Student: The target is a class I tRNA ligase family protein from Serratia marcescens, perhaps one domain of it.
Target sequence: MENAKFSTSRGHLIWARDLVKTLPRDYARFYLCLTSPEHNRNNFNRDALSQILNERLISAWNALARAYATQRWELRQNDDEANTPLLVDTMRQRLALPCRLETFSQSRLADWCLHHIGRLQELVAEESDISLKAINQQLRVLVDGLGLIMIDLHHAIVNANPLNGSEQWALPELPPITTFTNSGSYAS
Starting binder, a 63-residue minibinder: SLFSFFDREALENFREFNRLTDEFLDYLDDLDDDDEDFEEEVEEAFKRFEKERQKLYRRARRR

The two are predicted to dock like this:
Amino acid sequence: MENAKFSTSRGHLIWARDLVKTLPRDYARFYLCLTSPEHNRNNFNRDALSQILNERLISAWNALARAYATQRWELRQNDDEANTPLLVDTMRQRLALPCRLETFSQSRLADWCLHHIGRLQELVAEESDISLKAINQQLRVLVDGLGLIMIDLHHAIVNANPLNGSEQWALPELPPITTFTNSGSYAS
Amino acid sequence: SLFSFFDREALENFREFNRLTDEFLDYLDDLDDDDEDFEEEVEEAFKRFEKERQKLYRRARRR
Repeated sequence: MENAKFSTSRGHLIWARDLVKTLPRDYARFYLCLTSPEHNRNNFNRDALSQILNERLISAWNALARAYATQRWELRQNDDEANTPLLVDTMRQRLALPCRLETFSQSRLADWCLHHIGRLQELVAEESDISLKAINQQLRVLVDGLGLIMIDLHHAIVNANPLNGSEQWALPELPPITTFTNSGSYAS
Repeated sequence: SLFSFFDREALENFREFNRLTDEFLDYLDDLDDDDEDFEEEVEEAFKRFEKERQKLYRRARRR
């Protein structure tokens, strides 16, 4: 426990000297939600931050965005009317828990985002005939929930797209965090 | 829309957290790391941020 407190103070100085100048605010917001105090006493460690965000958020979102952009939606005609509404309802019910006063939780909201990014990436990439219209219903819930944390990404998506359910959206990719910052000067 | 899913009060708590986060990061960004008090100011900023986050949790769970 003593070692954890010492590491925490060092992480605070790295944030103050370095990360606040180079880390996009969406990434900082997401990391702080995901690693709330009840989960991780050493959550300000720079290398852990970069690894967690790159592997769990950035890589996963970019996999979804690429799969969505490259899928041949003209060949997928099944609106999945019997099942997709149930899946959307389940997504909303699970989102409602961290968004209720009695169960308010930043870390559960972040986990919800990561879970559904992965789920949607798999659904988009699998061999199926599920239509763009069906996928967009789930994607809309994901984008709205993610927008509670990643404000800038949400604005980029909603400002670039009419979000009418029938059109393919432009989903921006997230730049990965490099291991080194300009102020850190480690290996560039 | 975002508002169609959520309790308005819970949505305001997430918005308040985003404001607290931005204020905290802006404060850290404005500190002069050459100041004699830099490390103490950094620790005070982190303590204040966690205290305010705890207030949001207490407010959210009060019924």
Every structure and every effect on binding discussed here is a reasonable guess from a structure prediction model, not a laboratory measurement. The starting binder is the first baseline. Step one combines three mutations: F38->Y and Y57->G, both in the binder's helix 2, and R63->M in its C-terminal tail. What's the likely effect?

Tutor: Likely no real change in binding, so the baseline stays as it is. In the baseline, the binder's F38 packs against the target's L13, A16 and R17; Y38 is modelled touching only L13. The binder's Y57 lies on the target's F104 and Q106 and its side chain hydrogen-bonds to the backbone of Q106, all of which glycine gives up. M63 still rests on the target's L101, as R63 did. Glycine has no side chain to replace what Y57 offered, yet the prediction hardly moves, and the contacts don't say why.

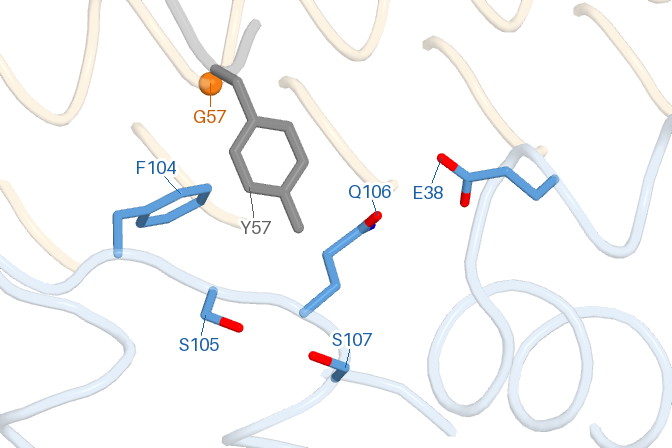
Binder mutation Y57->G near the target's F104 and Q106, with the old side chain in gray, the new residue in orange and the target in blue. These views use one predicted model apiece and draw its polar contacts as dashes; the text goes by what most predictions agree on, which may be fewer bonds.

Student: The second step takes the same baseline and makes E9->D in helix 1, with E50->Q and R61->A in helix 2. Does this variant bind the target more tightly than the baseline?

Tutor: No, predicted binding is essentially unchanged, and the baseline is kept. D9 holds on to the target's L101 just as E9 does. Position 50 sits at the edge, where E50 only grazes the target's P37 and Q50 misses it. The biggest local change is at 61: the arginine side chain hydrogen-bonds to the backbone of the target's F104, and alanine can't. That bond is perhaps worth little by itself, since losing it carries no clear predicted cost here.

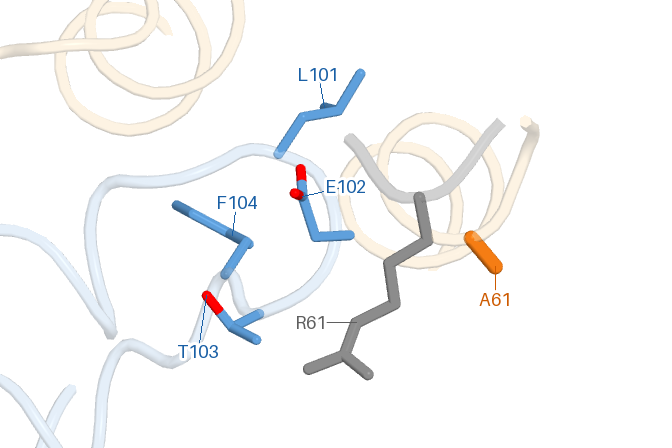
Binder mutation R61->A beside the target's L101, E102, T103 and F104.

Student: Step three has L2->M in the N-terminal loop, E9->R in helix 1 and E50->K in helix 2. How does its affinity for the target compare with the baseline's?

Tutor: It is expected to match the baseline closely, so nothing is carried forward. The binder's L2 packs on the target's D144 and L148; M2 keeps D144 but loses L148. R9 still lies on the target's L101 despite its reversed charge, and K50 merely grazes the target's H12. Leucine and methionine are both greasy and similar in size, which may be why the swap at position 2 is tolerated.

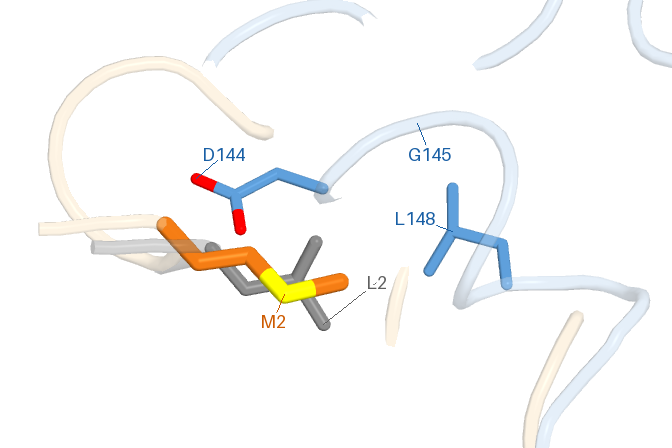
Binder mutation L2->M near the target's D144 and L148.

Student: Now four mutations at once: F5->W in the N-terminal loop, F17->L and D26->K in helix 1, and E50->W in helix 2. What's the likely effect?

Tutor: Likely a large loss in binding, so the baseline stands. W5 keeps the target's R92 and adds L95, and W50 packs on the target's P37, so neither tryptophan lacks contacts. L17 keeps the target's Q106 but drops C33. At position 26, the aspartate forms a salt bridge with the target's R25, while lysine only brushes it. The binder's D22 also loses its salt bridge with R25. Putting a positive charge beside an arginine is a plausible culprit, though four changes made together can't be separated.

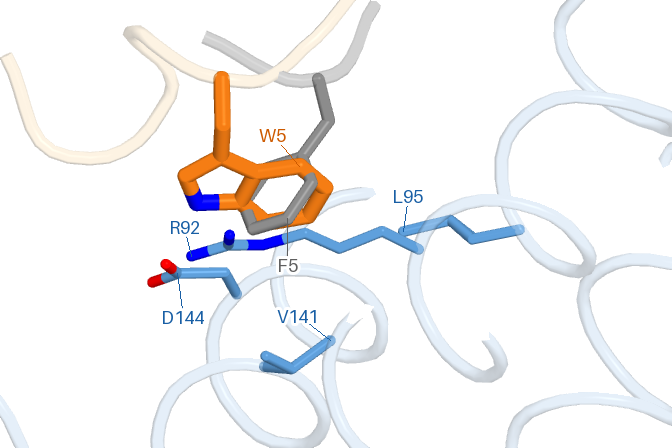
Binder mutation F5->W beside the target's R92 and L95.

Student: Next, all in helix 2: F38->Y again, K47->E, Y57->V and A60->V. Does this variant bind the target more tightly than the baseline?

Tutor: Yes, it is predicted to bind more tightly, and all four mutations are carried into a new baseline. Y38 touches only the target's L13, and position 47 has no steady target contact with either residue. V57 stays on the target's F104 while giving up Q106 and the hydrogen bond to its backbone. V60 reaches both L101 and F104 of the target, where A60 reaches F104 alone. The two valines may suit this greasy patch, but the gain belongs to the set, not to any one member.

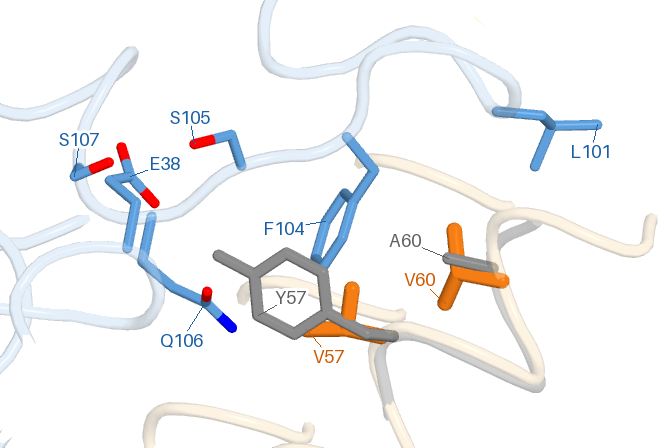
Binder mutations Y57->V and A60->V near the target's L101, F104 and Q106.

Student: From that new baseline, the step is A10->L and D26->E in helix 1, plus E47->Y and F49->L in helix 2. How does it compare with the baseline in affinity for the target?

Tutor: It falls far short in the prediction, so the baseline is unchanged. The binder's A10 packs on the target's C99, but the larger L10 only grazes it. E26 keeps the negative charge of D26, yet loses the salt bridge with the target's R25. L49 loses the contact that F49 makes with the target's L32, and Y47 still reaches nothing. Leucine may be too bulky for the space at position 10, though the other changes could share the blame.

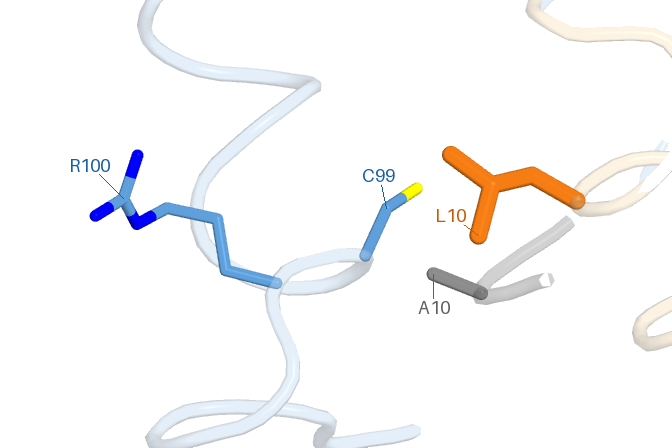
Binder mutation A10->L beside the target's C99 and R100.

Student: This one puts D29->Y in helix 1 and E41->L in helix 2, and returns two positions to their starting residues: V57->Y and V60->A. What's the likely effect?

Tutor: Likely a loss in binding, and the valines stay in the baseline. Y57 packs on the target's E38, F104 and Q106 and hydrogen-bonds to E38, so it has more contacts than V57. A60 loses the target's L101. At position 29, aspartate pairs with the target's K21 through a salt bridge, and its backbone hydrogen-bonds to the same lysine; tyrosine only packs on K21 and V20. Losing that charge pairing may matter, but the step doesn't isolate it. Position 41 has no steady target contact before or after.

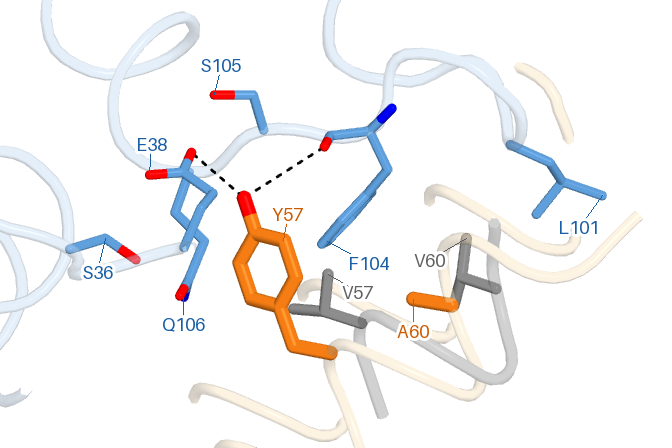
Binder mutations V57->Y and V60->A near the target's E38, L101, F104 and Q106.

Student: Here two phenylalanines become serine, F6->S in the N-terminal loop and F14->S in helix 1, and two glutamates in helix 2 are shortened, E39->D and E43->D. Does the variant bind the target more tightly than the baseline?

Tutor: No, predicted binding is essentially unchanged, so the baseline stays. That is surprising. F14 lies across the target's P98, C99, F104, S105, Q106 and L109; S14 instead packs on L148 and hydrogen-bonds to its backbone. F6 packs on the target's L95, A96 and C99, while S6 barely reaches R100. D39 only grazes the target's S9 and L13, and D43 loses both S9 and H12. The contacts don't explain how so much greasy surface can go at so little predicted cost.

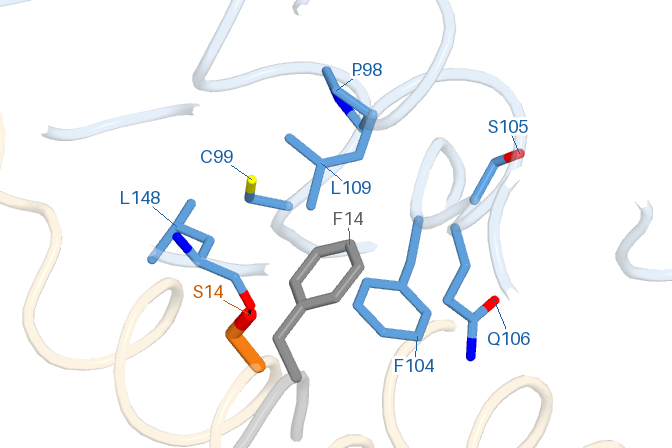
Binder mutation F14->S near the target's C99, F104, Q106 and L148.

Student: Step nine is D22->N in helix 1, F46->W in helix 2 and R63->Q in the tail. How does its affinity compare with the baseline's?

Tutor: It is predicted to fall far short, and the baseline is kept. The binder's D22 forms salt bridges with the target's R25 and R29; N22 manages only a hydrogen bond to R29. W46 keeps the target's H12 and gains L32, but loses W15. Q63 barely touches the target's L101. Asparagine carries no charge, so weaker pairing with the two arginines is one likely contributor, alongside the change at 46.

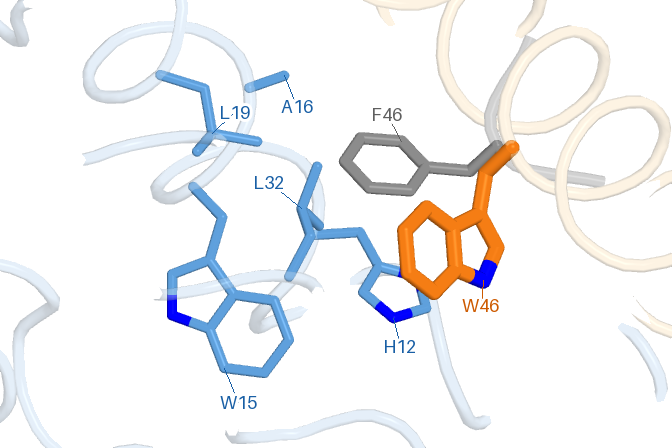
Binder mutation F46->W near the target's H12, W15 and L32.

Student: Now D7->Y in the N-terminal loop, F14->L in helix 1, and E39->L and F46->I in helix 2. What's the likely effect?

Tutor: Likely a large loss in binding, so the baseline stands. L14 still packs on the target's C99, F104 and L109 and adds L148, but gives up P98, S105 and Q106. I46 keeps both H12 and W15 of the target. L39 only grazes S9, R10 and L13, and Y7 just brushes A96. The binder also shifts its pose. Since the local contacts at 14 and 46 largely survive, they don't account for so big a drop.

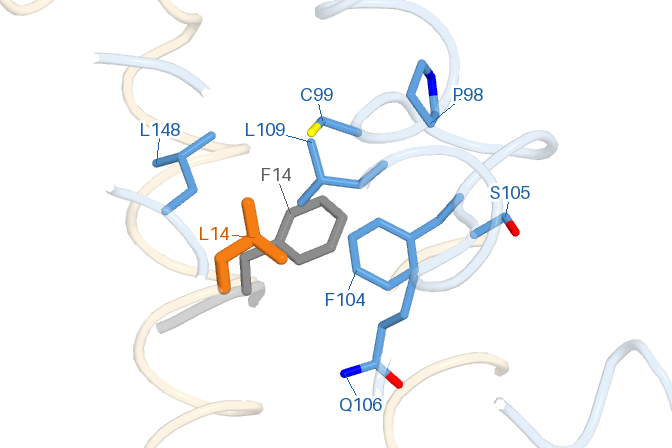
Binder mutation F14->L near the target's C99, F104, L109 and L148.

Student: This step has F6->Y and D7->L in the N-terminal loop, F17->L in helix 1 and V42->P in helix 2. Does it bind the target more tightly than the baseline?

Tutor: No, the model expects essentially unchanged binding, and the baseline stays. The pose shifts, leaving Y6 without a steady target contact, while L7 now packs on the target's D144. L17 keeps the target's Q106 and loses C33, and P42 keeps L13 but loses H12. Proline usually disturbs a helix, so the lack of a predicted penalty deserves caution. New contacts such as L7's may offset the lost ones.

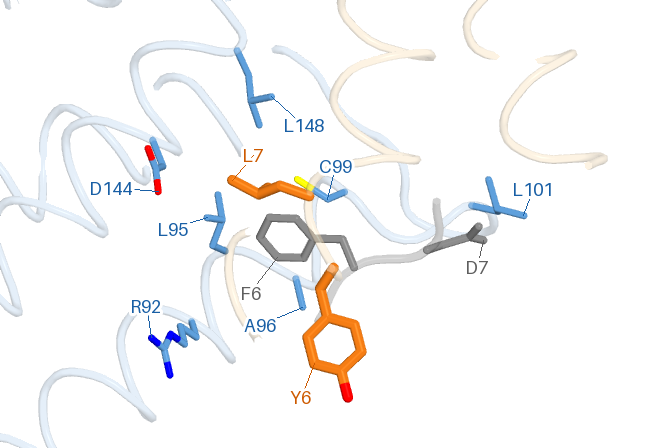
Binder mutations F6->Y and D7->L near the target's L95, C99 and D144.

Student: Next come F24->L in helix 1, and Y38->W and E43->L in helix 2. How does this variant compare with the baseline in affinity for the target?

Tutor: It falls short of the baseline in the prediction, so none of it is kept. L24 loses the target's L32. W38 holds L13 and adds R17. L43 still packs on the target's S9, but gives up H12 along with the hydrogen bond E43 makes to it. Elsewhere, the binder's D29 loses its pairing with the target's K21, and D33 its salt bridge with R17. Those lost charge contacts could outweigh the extra packing from tryptophan.

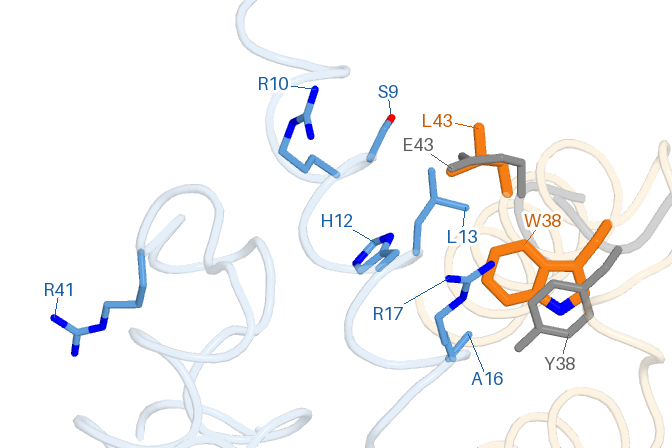
Binder mutations Y38->W and E43->L near the target's S9, H12, L13 and R17.

Student: Then A10->V in helix 1, F46->Y in helix 2 and R63->L in the tail. What's the likely effect?

Tutor: Likely a loss in binding, and the baseline is unchanged. V10 still packs on the target's C99. Y46 keeps W15 and reaches R41, but leaves H12, while L63 loses the target's L101. Tyrosine adds a polar group where phenylalanine is purely greasy, which may suit this spot less well, though the three changes can't be told apart.

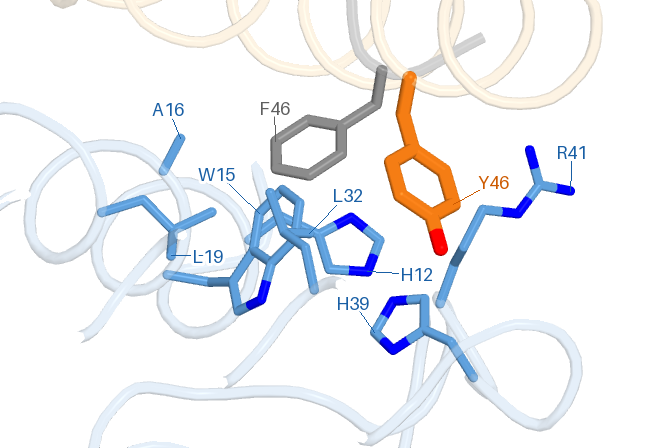
Binder mutation F46->Y near the target's H12, W15 and R41.

Student: Step fourteen is F6->V in the N-terminal loop, D29->E in helix 1 and E43->A in helix 2. Does it bind the target more tightly than the baseline?

Tutor: Yes, tighter binding is predicted, and all three mutations join the baseline. V6 leaves the target's L95, A96 and C99 and packs on D144 and L148 instead. The loop around it settles differently: the backbones of the binder's L2 and S4 now hydrogen-bond to the target's R140 and D144. E29 trades K21 for a salt bridge with the target's R25, and A43 only grazes H12. The smaller residue at 6 may let the loop sit closer, but the gain is shared by three mutations.

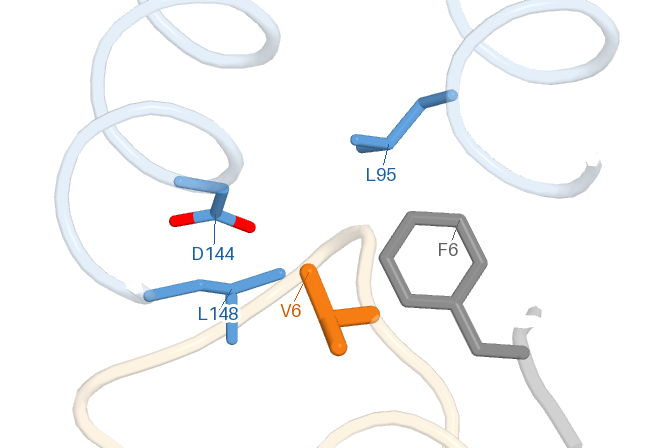
Binder mutation F6->V near the target's L95, D144 and L148, with the old binder laid onto the new pose.

Student: From this newer baseline, F17->H and L25->V in helix 1 are joined by Y38->M and A43->Y in helix 2. How does the affinity compare?

Tutor: It is predicted to fall short of the baseline, which stays. The binder's L25 packs on the target's L19, V20, R25 and A28; the shorter V25 keeps only V20 and R25. H17 holds C33 and Q106 and adds L32. M38 swaps L13 for I14 and R17, and Y43 packs on R10 and L13. The pose shifts too, and L2 loses its backbone hydrogen bond to the target's R140. Valine's smaller side chain probably fills the pocket at 25 less well.

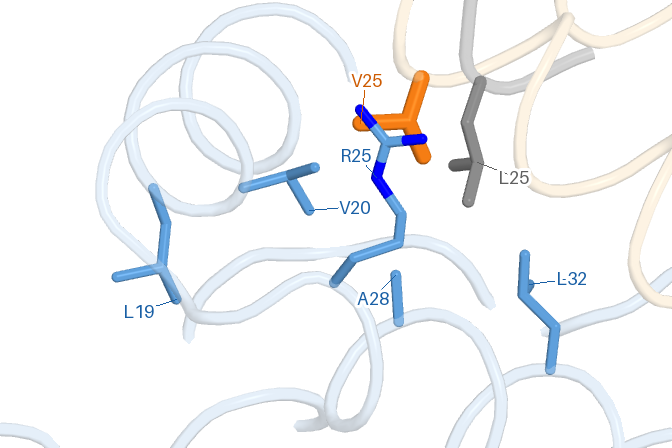
Binder mutation L25->V near the target's L19, V20, R25 and A28.

Student: And N18->H, L25->I and E29->Q in helix 1, with R63->E in the tail?

Tutor: Likely a large loss in binding, so the baseline is kept. H18 retains the side-chain hydrogen bond to the backbone of the target's L148. I25 keeps R25 and A28 but loses L19 and V20. Q29 packs on V20 but has no charge, so the salt bridge with R25 disappears. E63 still rests on L101. The lost charge at 29 and poorer packing at 25 are both reasonable suspects.

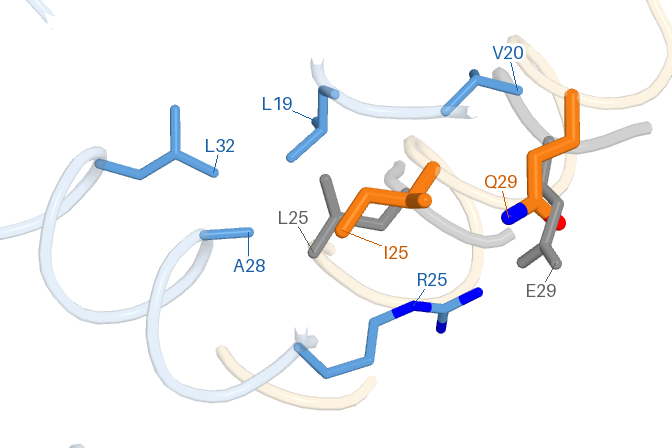
Binder mutations L25->I and E29->Q near the target's L19, V20, R25 and A28.

Student: Which design ends up best, then?

Tutor: The one from step fourteen, predicted to be far better than the start. It carries F6->V, D29->E, F38->Y, E43->A, K47->E, Y57->V and A60->V.
Final binder: SLFSFVDREALENFREFNRLTDEFLDYLEDLDDDDEDYEEEVAEAFERFEKERQKLVRRVRRR

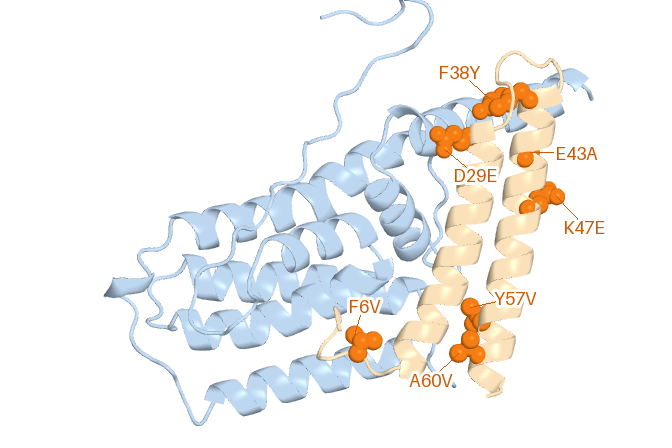
The whole final complex, with the target in pale blue, the binder in pale orange and the side chains that differ from the start as orange spheres.

Student: So what does this target want from a binder?

Tutor: The predictions favor negative charge facing the target's R25 and R29. The binder's D22, D26 and E29 supply it, and every step that altered 22 or 26, or made 29 uncharged, is predicted to lose, always in company with other mutations. They also favor leucine at 25, against the target's L19, V20, R25 and A28, and phenylalanine at 46, near W15; no substitute tried at either place came with a gain. Position 10, against C99, seems to want to stay small: valine came with a loss and leucine with a larger one.

Valines at 57 and 60 suit the patch around the target's L101 and F104, and valine at 6 goes with a loop that settles onto R140 and D144, though each arrived within a group. Tyrosine at 38 and alanine at 43 belong to the best design, while bulky leucine or tyrosine at 43 came with losses.

Other places look forgiving. Position 14 accepted serine in one step, yet leucine there was part of a large loss, so contact count alone is a poor guide. What the predictions advise against is removing or reversing the acidic charges near those arginines, crowding position 10, and reshaping 25 or 46.